The target is a RidA family protein from Tremellales.

Target sequence: MFMGQRKAVGPASVFGSDVIVSGGLVFSAGAVGEDEQGKLVEGTVRDRTKAAMQVVERRLATVGLDWTDVVHVTIYLSKYEQDFAAFNQAYAEGLPKDVPPPVRICVGVAALYAGTDVELSVVAALRETAA

Starting minibinder sequence: SEERRRRWERAARAAIERMRRLLEELARRDPIVRELLERTLEMIKDMPLEDQYRSMVGFLRFVLFLRGPLLDPEFVKRIEAEMDRIYAEAEAAR

Computed backbone of the complex, before any changes:
């Protein structure tokens, strides 16, 4: 069995780390549509999607990465039927234009933290260094 | 600049200590918070200052969400108001 090293990066608490690096991959904590104070932003799922993607961007920056390095996104919507179209529009606008988009899964869920409507789970790949 | 960096570092250390005191108030009322606080402080103690600061902000916010409904609402509102002031004052020093 292969066991890769794991390294926590950035903020953490007993509940979890913001970022774990392991096996050439970067795992990010679930990102909700919050500002830098950790307060949910007001508005619609569109505004919270943009904020959640900024949370992801800030976390990836702690390991020198950005959205071009993201390989997998799982999207959780607590109001799937209502919000799917608006979510997709905001999400597409937030993705880098010059690389293939990551693979993704988008599902509805019964509830999210603090009653919010969108959460992103992200995996990115570390960049290879030329030898 | 060096002056700006030192100003930020002083503000961040002060904010961390003030948030720790709020968490101590919560811990006196809730033994679960006591355990979570001790474990979190140990986990973050060797992190860079910015990460310690961000960890404390997130932890205090989440503890209030998780345990606040079990406490006196007026007490919780005071803690939340103090947290908002601590955060605003610290960020003003960046």

All structures, and all gains, losses and neutral effects described here, are computed rather than measured.

## Design 1: R39I

After R39I, predicted affinity is lower than for the starting sequence, which serves as the initial reference. Binder R39, in helix 2, rests against target V14, whereas the isoleucine variant has no reliably modelled binding position. A short, branched side chain may lack the reach or charge this site needs.

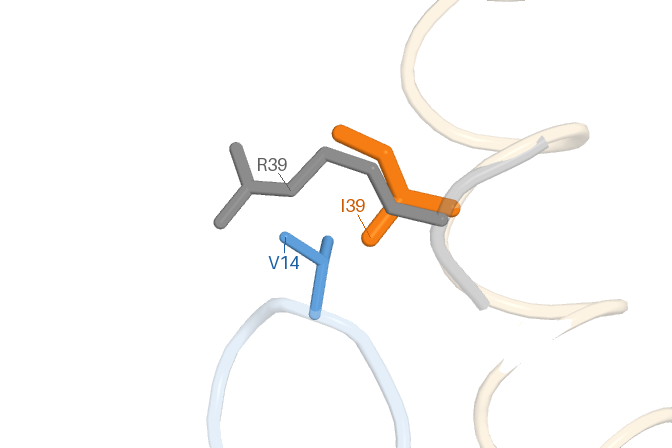
R39I beside target V14, with the old side chain in gray, the new one in orange and the target in blue. Only one of the repeated predictions is pictured each time, with dashes for its possible hydrogen bonds; only those that persist from model to model count as bonds in the text.

## Design 2: F59E

Variant F59E shows a large loss in predicted affinity. Binder F59, in helix 3, lies against target S13 and F15, and the variant cannot be placed with confidence. Glutamate probably both removes aromatic packing and brings a charge into a nonpolar contact.

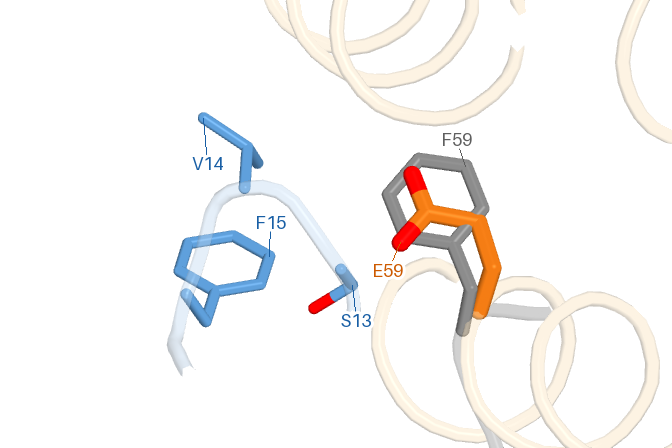
F59E, overlaid on the reference pose, with target S13, V14 and F15.

## Design 3: Y87R and E89L

Together, Y87R and E89L leave predicted binding about the same. In helix 4, binder Y87 packs against target E36 and Q37 and hydrogen-bonds to their backbones; arginine keeps only the bond to Q37. Position 89 makes no lasting contact in either form.

Elsewhere, binder R54 loses its salt bridge to target E36, and binder R61 its packing against target K39. Binder E91 no longer sits near the like charge of target E36, which may partly compensate. Neither substitution is kept.

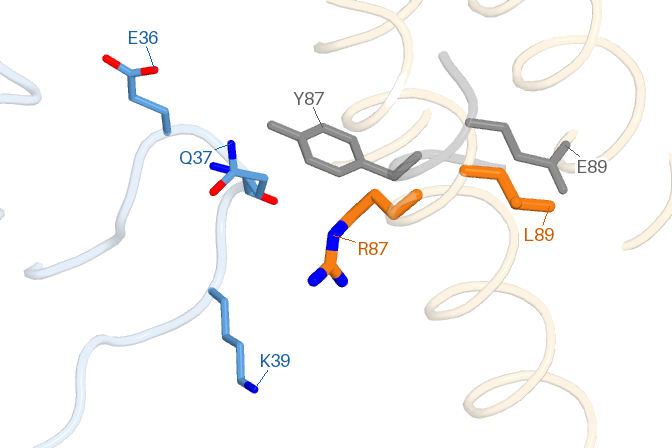
Y87R and E89L, with target E36, Q37 and K39.

## Design 4: R28K

After R28K, computed affinity is essentially unchanged. Neither side chain at this helix 1 position contacts the target consistently. Target E36 again loses both its salt bridge with binder R54 and its proximity to binder E91, changes that may offset each other. The reference stays the same.

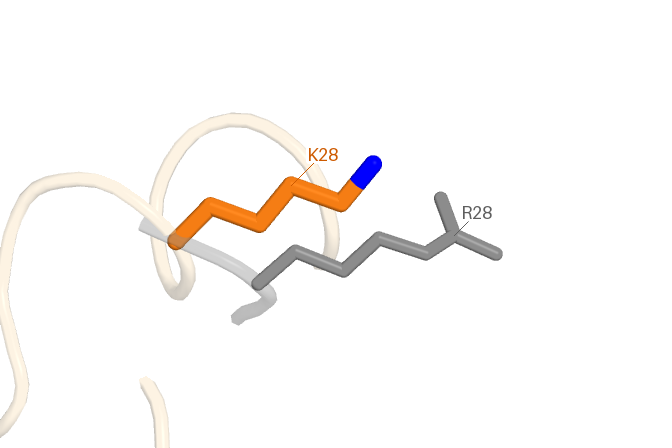
R28K, with no target residue near enough to be drawn.

## Design 5: D51N and R61K

The variant combining D51N and R61K shows a large loss in predicted affinity. In helix 3 of the reference, D51 touches target G10, while R61 hydrogen-bonds to the backbone of target Q37 and lies along target K39 despite their like charges. No dependable complex emerges for the variant. Losing either the aspartate's charge or the arginine's hydrogen-bonding geometry could be responsible.

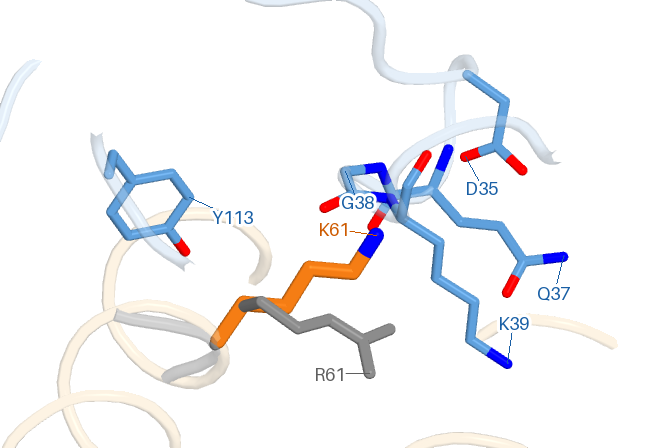
R61K, overlaid on the reference pose, near target Q37, G38 and K39.

## Design 6: R54W and Y87E

R54W with Y87E makes predicted binding much weaker. Binder R54, in helix 3, touches target P11 and holds target E36 through a salt bridge and a bond to its backbone, while binder Y87 engages target E36 and Q37. The variant's placement is uncertain. Removing a positive charge and adding a negative one near E36 is plausibly unfavorable, though tryptophan's bulk may also matter.

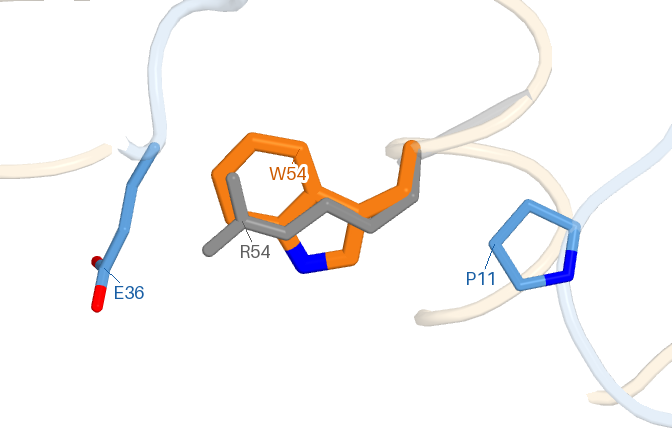
R54W, overlaid on the reference pose, with target P11 and E36.

## Design 7: M47L and F62Y

After M47L and F62Y, predicted affinity is about the same. Binder loop residue M47 grazes target G10 and A12, and leucine grazes only G10. In helix 3, Y62 preserves the phenylalanine's packing against target F15 and Y113, suggesting room for a hydroxyl. The salt bridge from binder R54 to target E36 and the hydrogen bond from binder Y87 to target Q37 disappear without evident net cost. The pair is not carried forward.

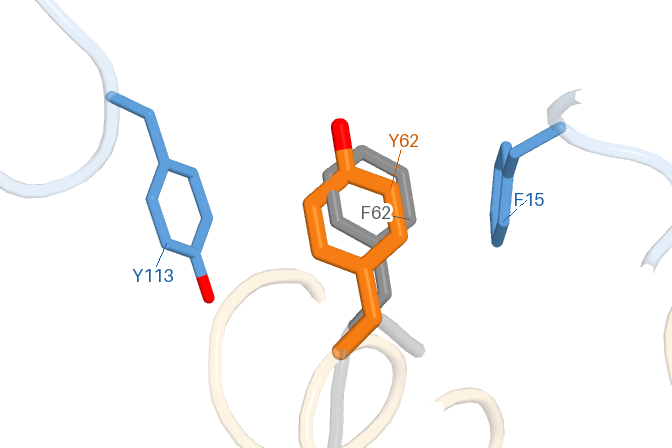
F62Y with target F15 and Y113.

## Design 8: R39W

Variant R39W shows a large loss in computed affinity. The reference arginine contacts target V14, but tryptophan, like isoleucine, yields no trustworthy complex. Added hydrophobic bulk apparently cannot replace a flexible, charged side chain here, even beside a valine.

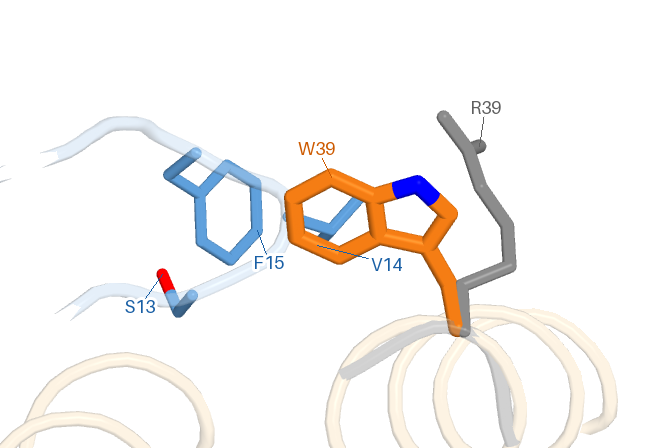
R39W, overlaid on the reference pose, with target S13, V14 and F15.

## Design 9: M43I

M43I makes predicted binding stronger. In helix 2, methionine contacts target S13 and V14, while isoleucine contacts only V14. Binder E91 also ceases to lie near the like-charged target E36. The stiffer, branched side chain may fit the valine with less loss of conformational freedom, although the contacts alone do not establish this. This design becomes the reference.

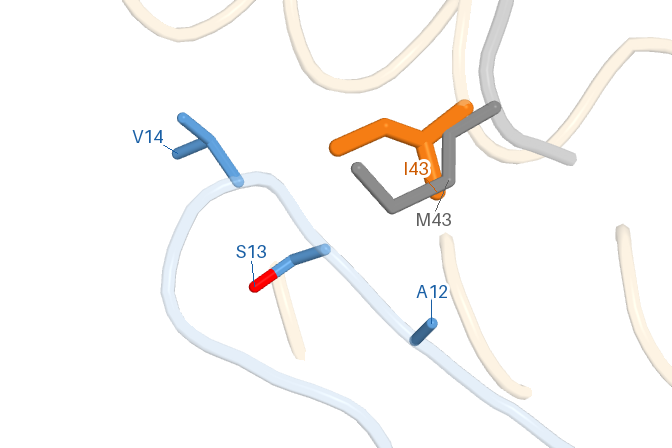
M43I with target A12, S13 and V14.

## Design 10: I44Q

After I44Q, predicted affinity is lower than for the new reference. Both side chains at this helix 2 position only brush target A12. Binder I43 gains contact with target A12 and S13, and binder D51 with target P11, so the interface does not explain the decline. A polar residue might disturb the binder's own packing. I44 is retained.

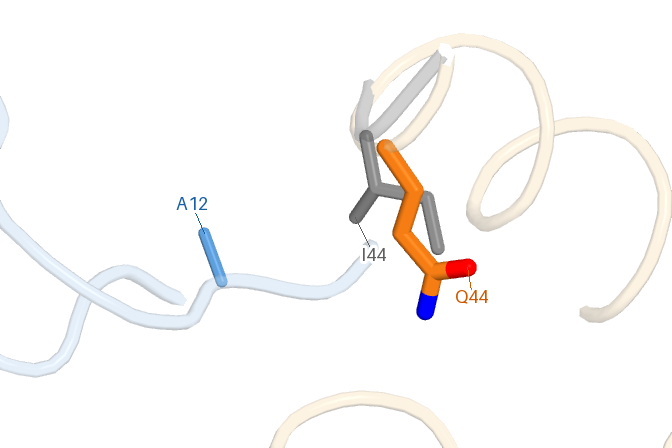
I44Q with target A12.

## Design 11: S55R and F65I

The variant carrying S55R and F65I shows a large loss in predicted affinity. In helix 3, binder S55 sits against target P11 and hydrogen-bonds to the backbone of target A12, while binder F65 covers target Y113 and A114. The variant has no reliable bound arrangement. Arginine may crowd the serine's site, and isoleucine may cover less surface than the ring, but the effects cannot be separated.

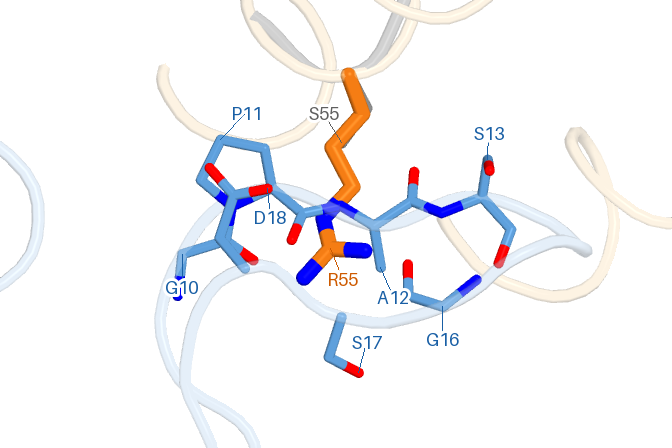
S55R, overlaid on the reference pose, with target residues including G10, P11, A12 and S13.

## Design 12: R39L and D51N

R39L with D51N makes modelled binding much weaker. The original residues contact target V14 and G10, respectively, and the variant's contacts cannot be assigned confidently. Either substitution could contribute: other hydrophobic residues at binder position 39 fare poorly, and D51N also appears in design 5, though never alone.

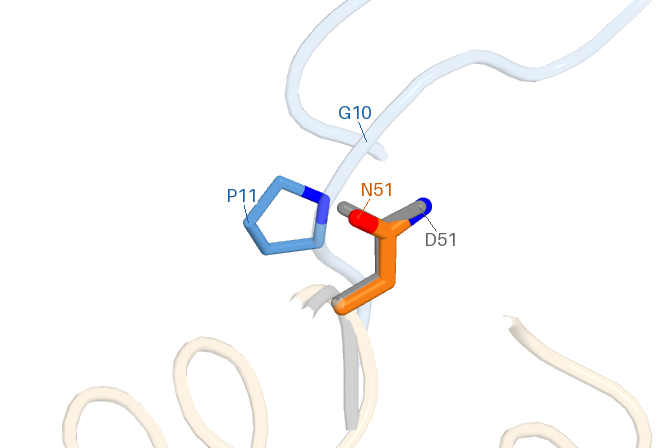
D51N, overlaid on the reference pose, with target G10 and P11.

## Design 13: R39K

After R39K, expected affinity is about the same. Lysine keeps the arginine's contact with target V14. Set against isoleucine, tryptophan and, less directly, leucine, this suggests a preference for a long, flexible chain with a positive tip. The reference keeps its arginine.

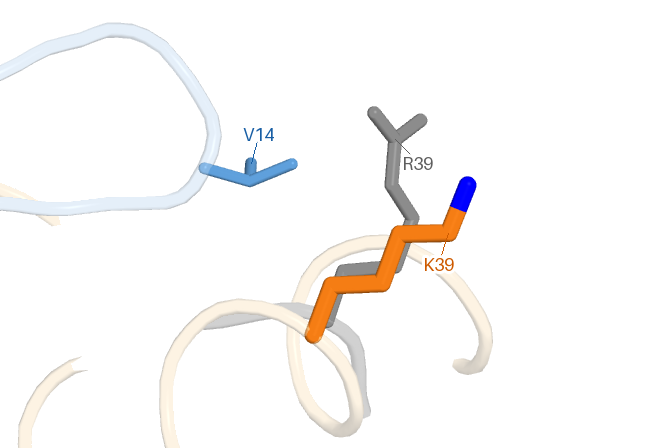
Binder substitution R39K with target V14.

## Design 14: D84E

Variant D84E shows a loss in predicted affinity. Either acid at this helix 4 position forms a salt bridge with target K39. With glutamate, binder R61 loses both its packing and its like-charge proximity to that lysine, while binder F59 gains contact with target F15. The longer acid may shift the lysine, but these mixed changes give no clear explanation. D84 is retained.

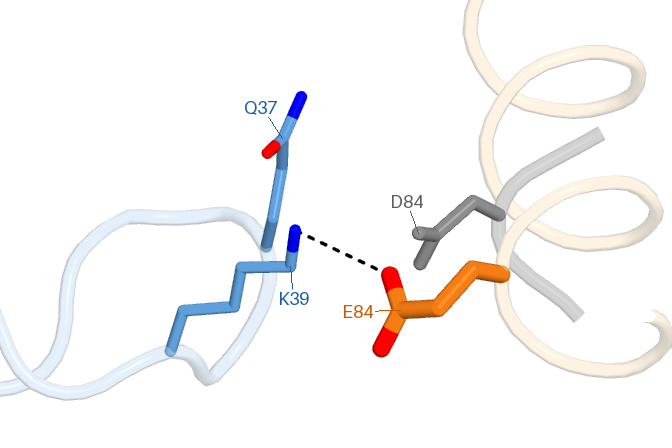
D84E with target Q37 and K39.

## Design 15: Y87L and E91A

Y87L and E91A together make predicted binding stronger. In the current reference, Y87 simply rests against target Q37; leucine keeps that contact and adds a hydrogen bond through its own backbone. Further along helix 4, E91 has no persistent contact, whereas alanine lightly touches target Q37.

Binder R61 gains a hydrogen bond to the backbone of target G38 and loses its close charge approach to target K39. Binder F59 gains packing against target F15, although binder R54 nears the like-charged target R58. Smaller side chains may let helix 4 settle against the target loop, but neither substitution can be credited alone. Both join M43I in the reference.

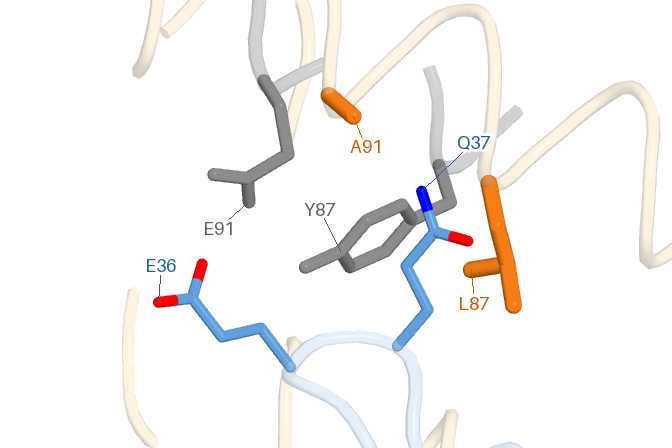
Y87L and E91A, with target E36 and Q37.

## Design 16: F62K

After F62K, predicted affinity is higher. Lysine in helix 3 contacts target F15 and Y113, just as phenylalanine does, so the contact partners do not explain the gain. Its aliphatic stem may preserve packing while its charged tip interacts with an aromatic ring or reaches solvent. The substitution is carried forward.

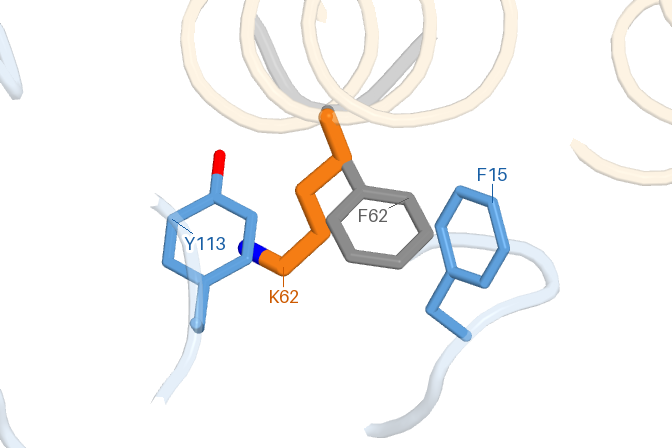
F62K with target F15 and Y113.

## Final design and target preferences

Design 16 ranks highest, combining M43I, F62K, Y87L and E91A. It is predicted to bind far better than the start, and its interface is modelled with confidence.

Final sequence: SEERRRRWERAARAAIERMRRLLEELARRDPIVRELLERTLEIIKDMPLEDQYRSMVGFLRKVLFLRGPLLDPEFVKRIEAEMDRILAEAAAAR

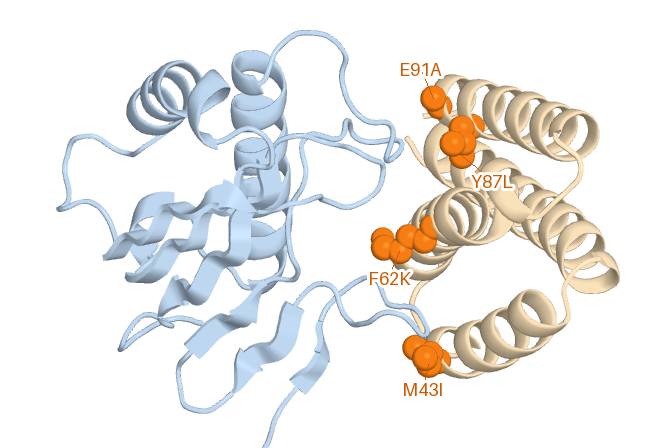
The final complex, with the target in pale blue, the binder in pale orange and side chains that differ from the start as orange spheres.

The predictions favor a binder that engages the target's loops at G10–F15, Q37–K39 and Y113–A114. Target V14 and F15 take mostly nonpolar packing from binder L36, I43, F59 and L66, with arginine or lysine preferred at binder position 39. The small polar binder residues T40 and S55 hydrogen-bond to this loop's backbone, while binder M47, D51 and R54 cover target A12, G10 and P11, respectively.

At target Q37–K39, the favored arrangement has binder R61 bonding to the backbone, with leucine at 87 paired with alanine at 91. Aspartate outranks glutamate at binder position 84, although its salt bridge is not among the final contacts. Target Y113 is met by binder F65 and by position 62, where lysine outranks phenylalanine.

The predictions disfavor hydrophobic replacements at binder position 39, glutamate at 59 and glutamine at 44. They also weigh against D51N with R61K, R54W with Y87E, and S55R with F65I, though only as pairs.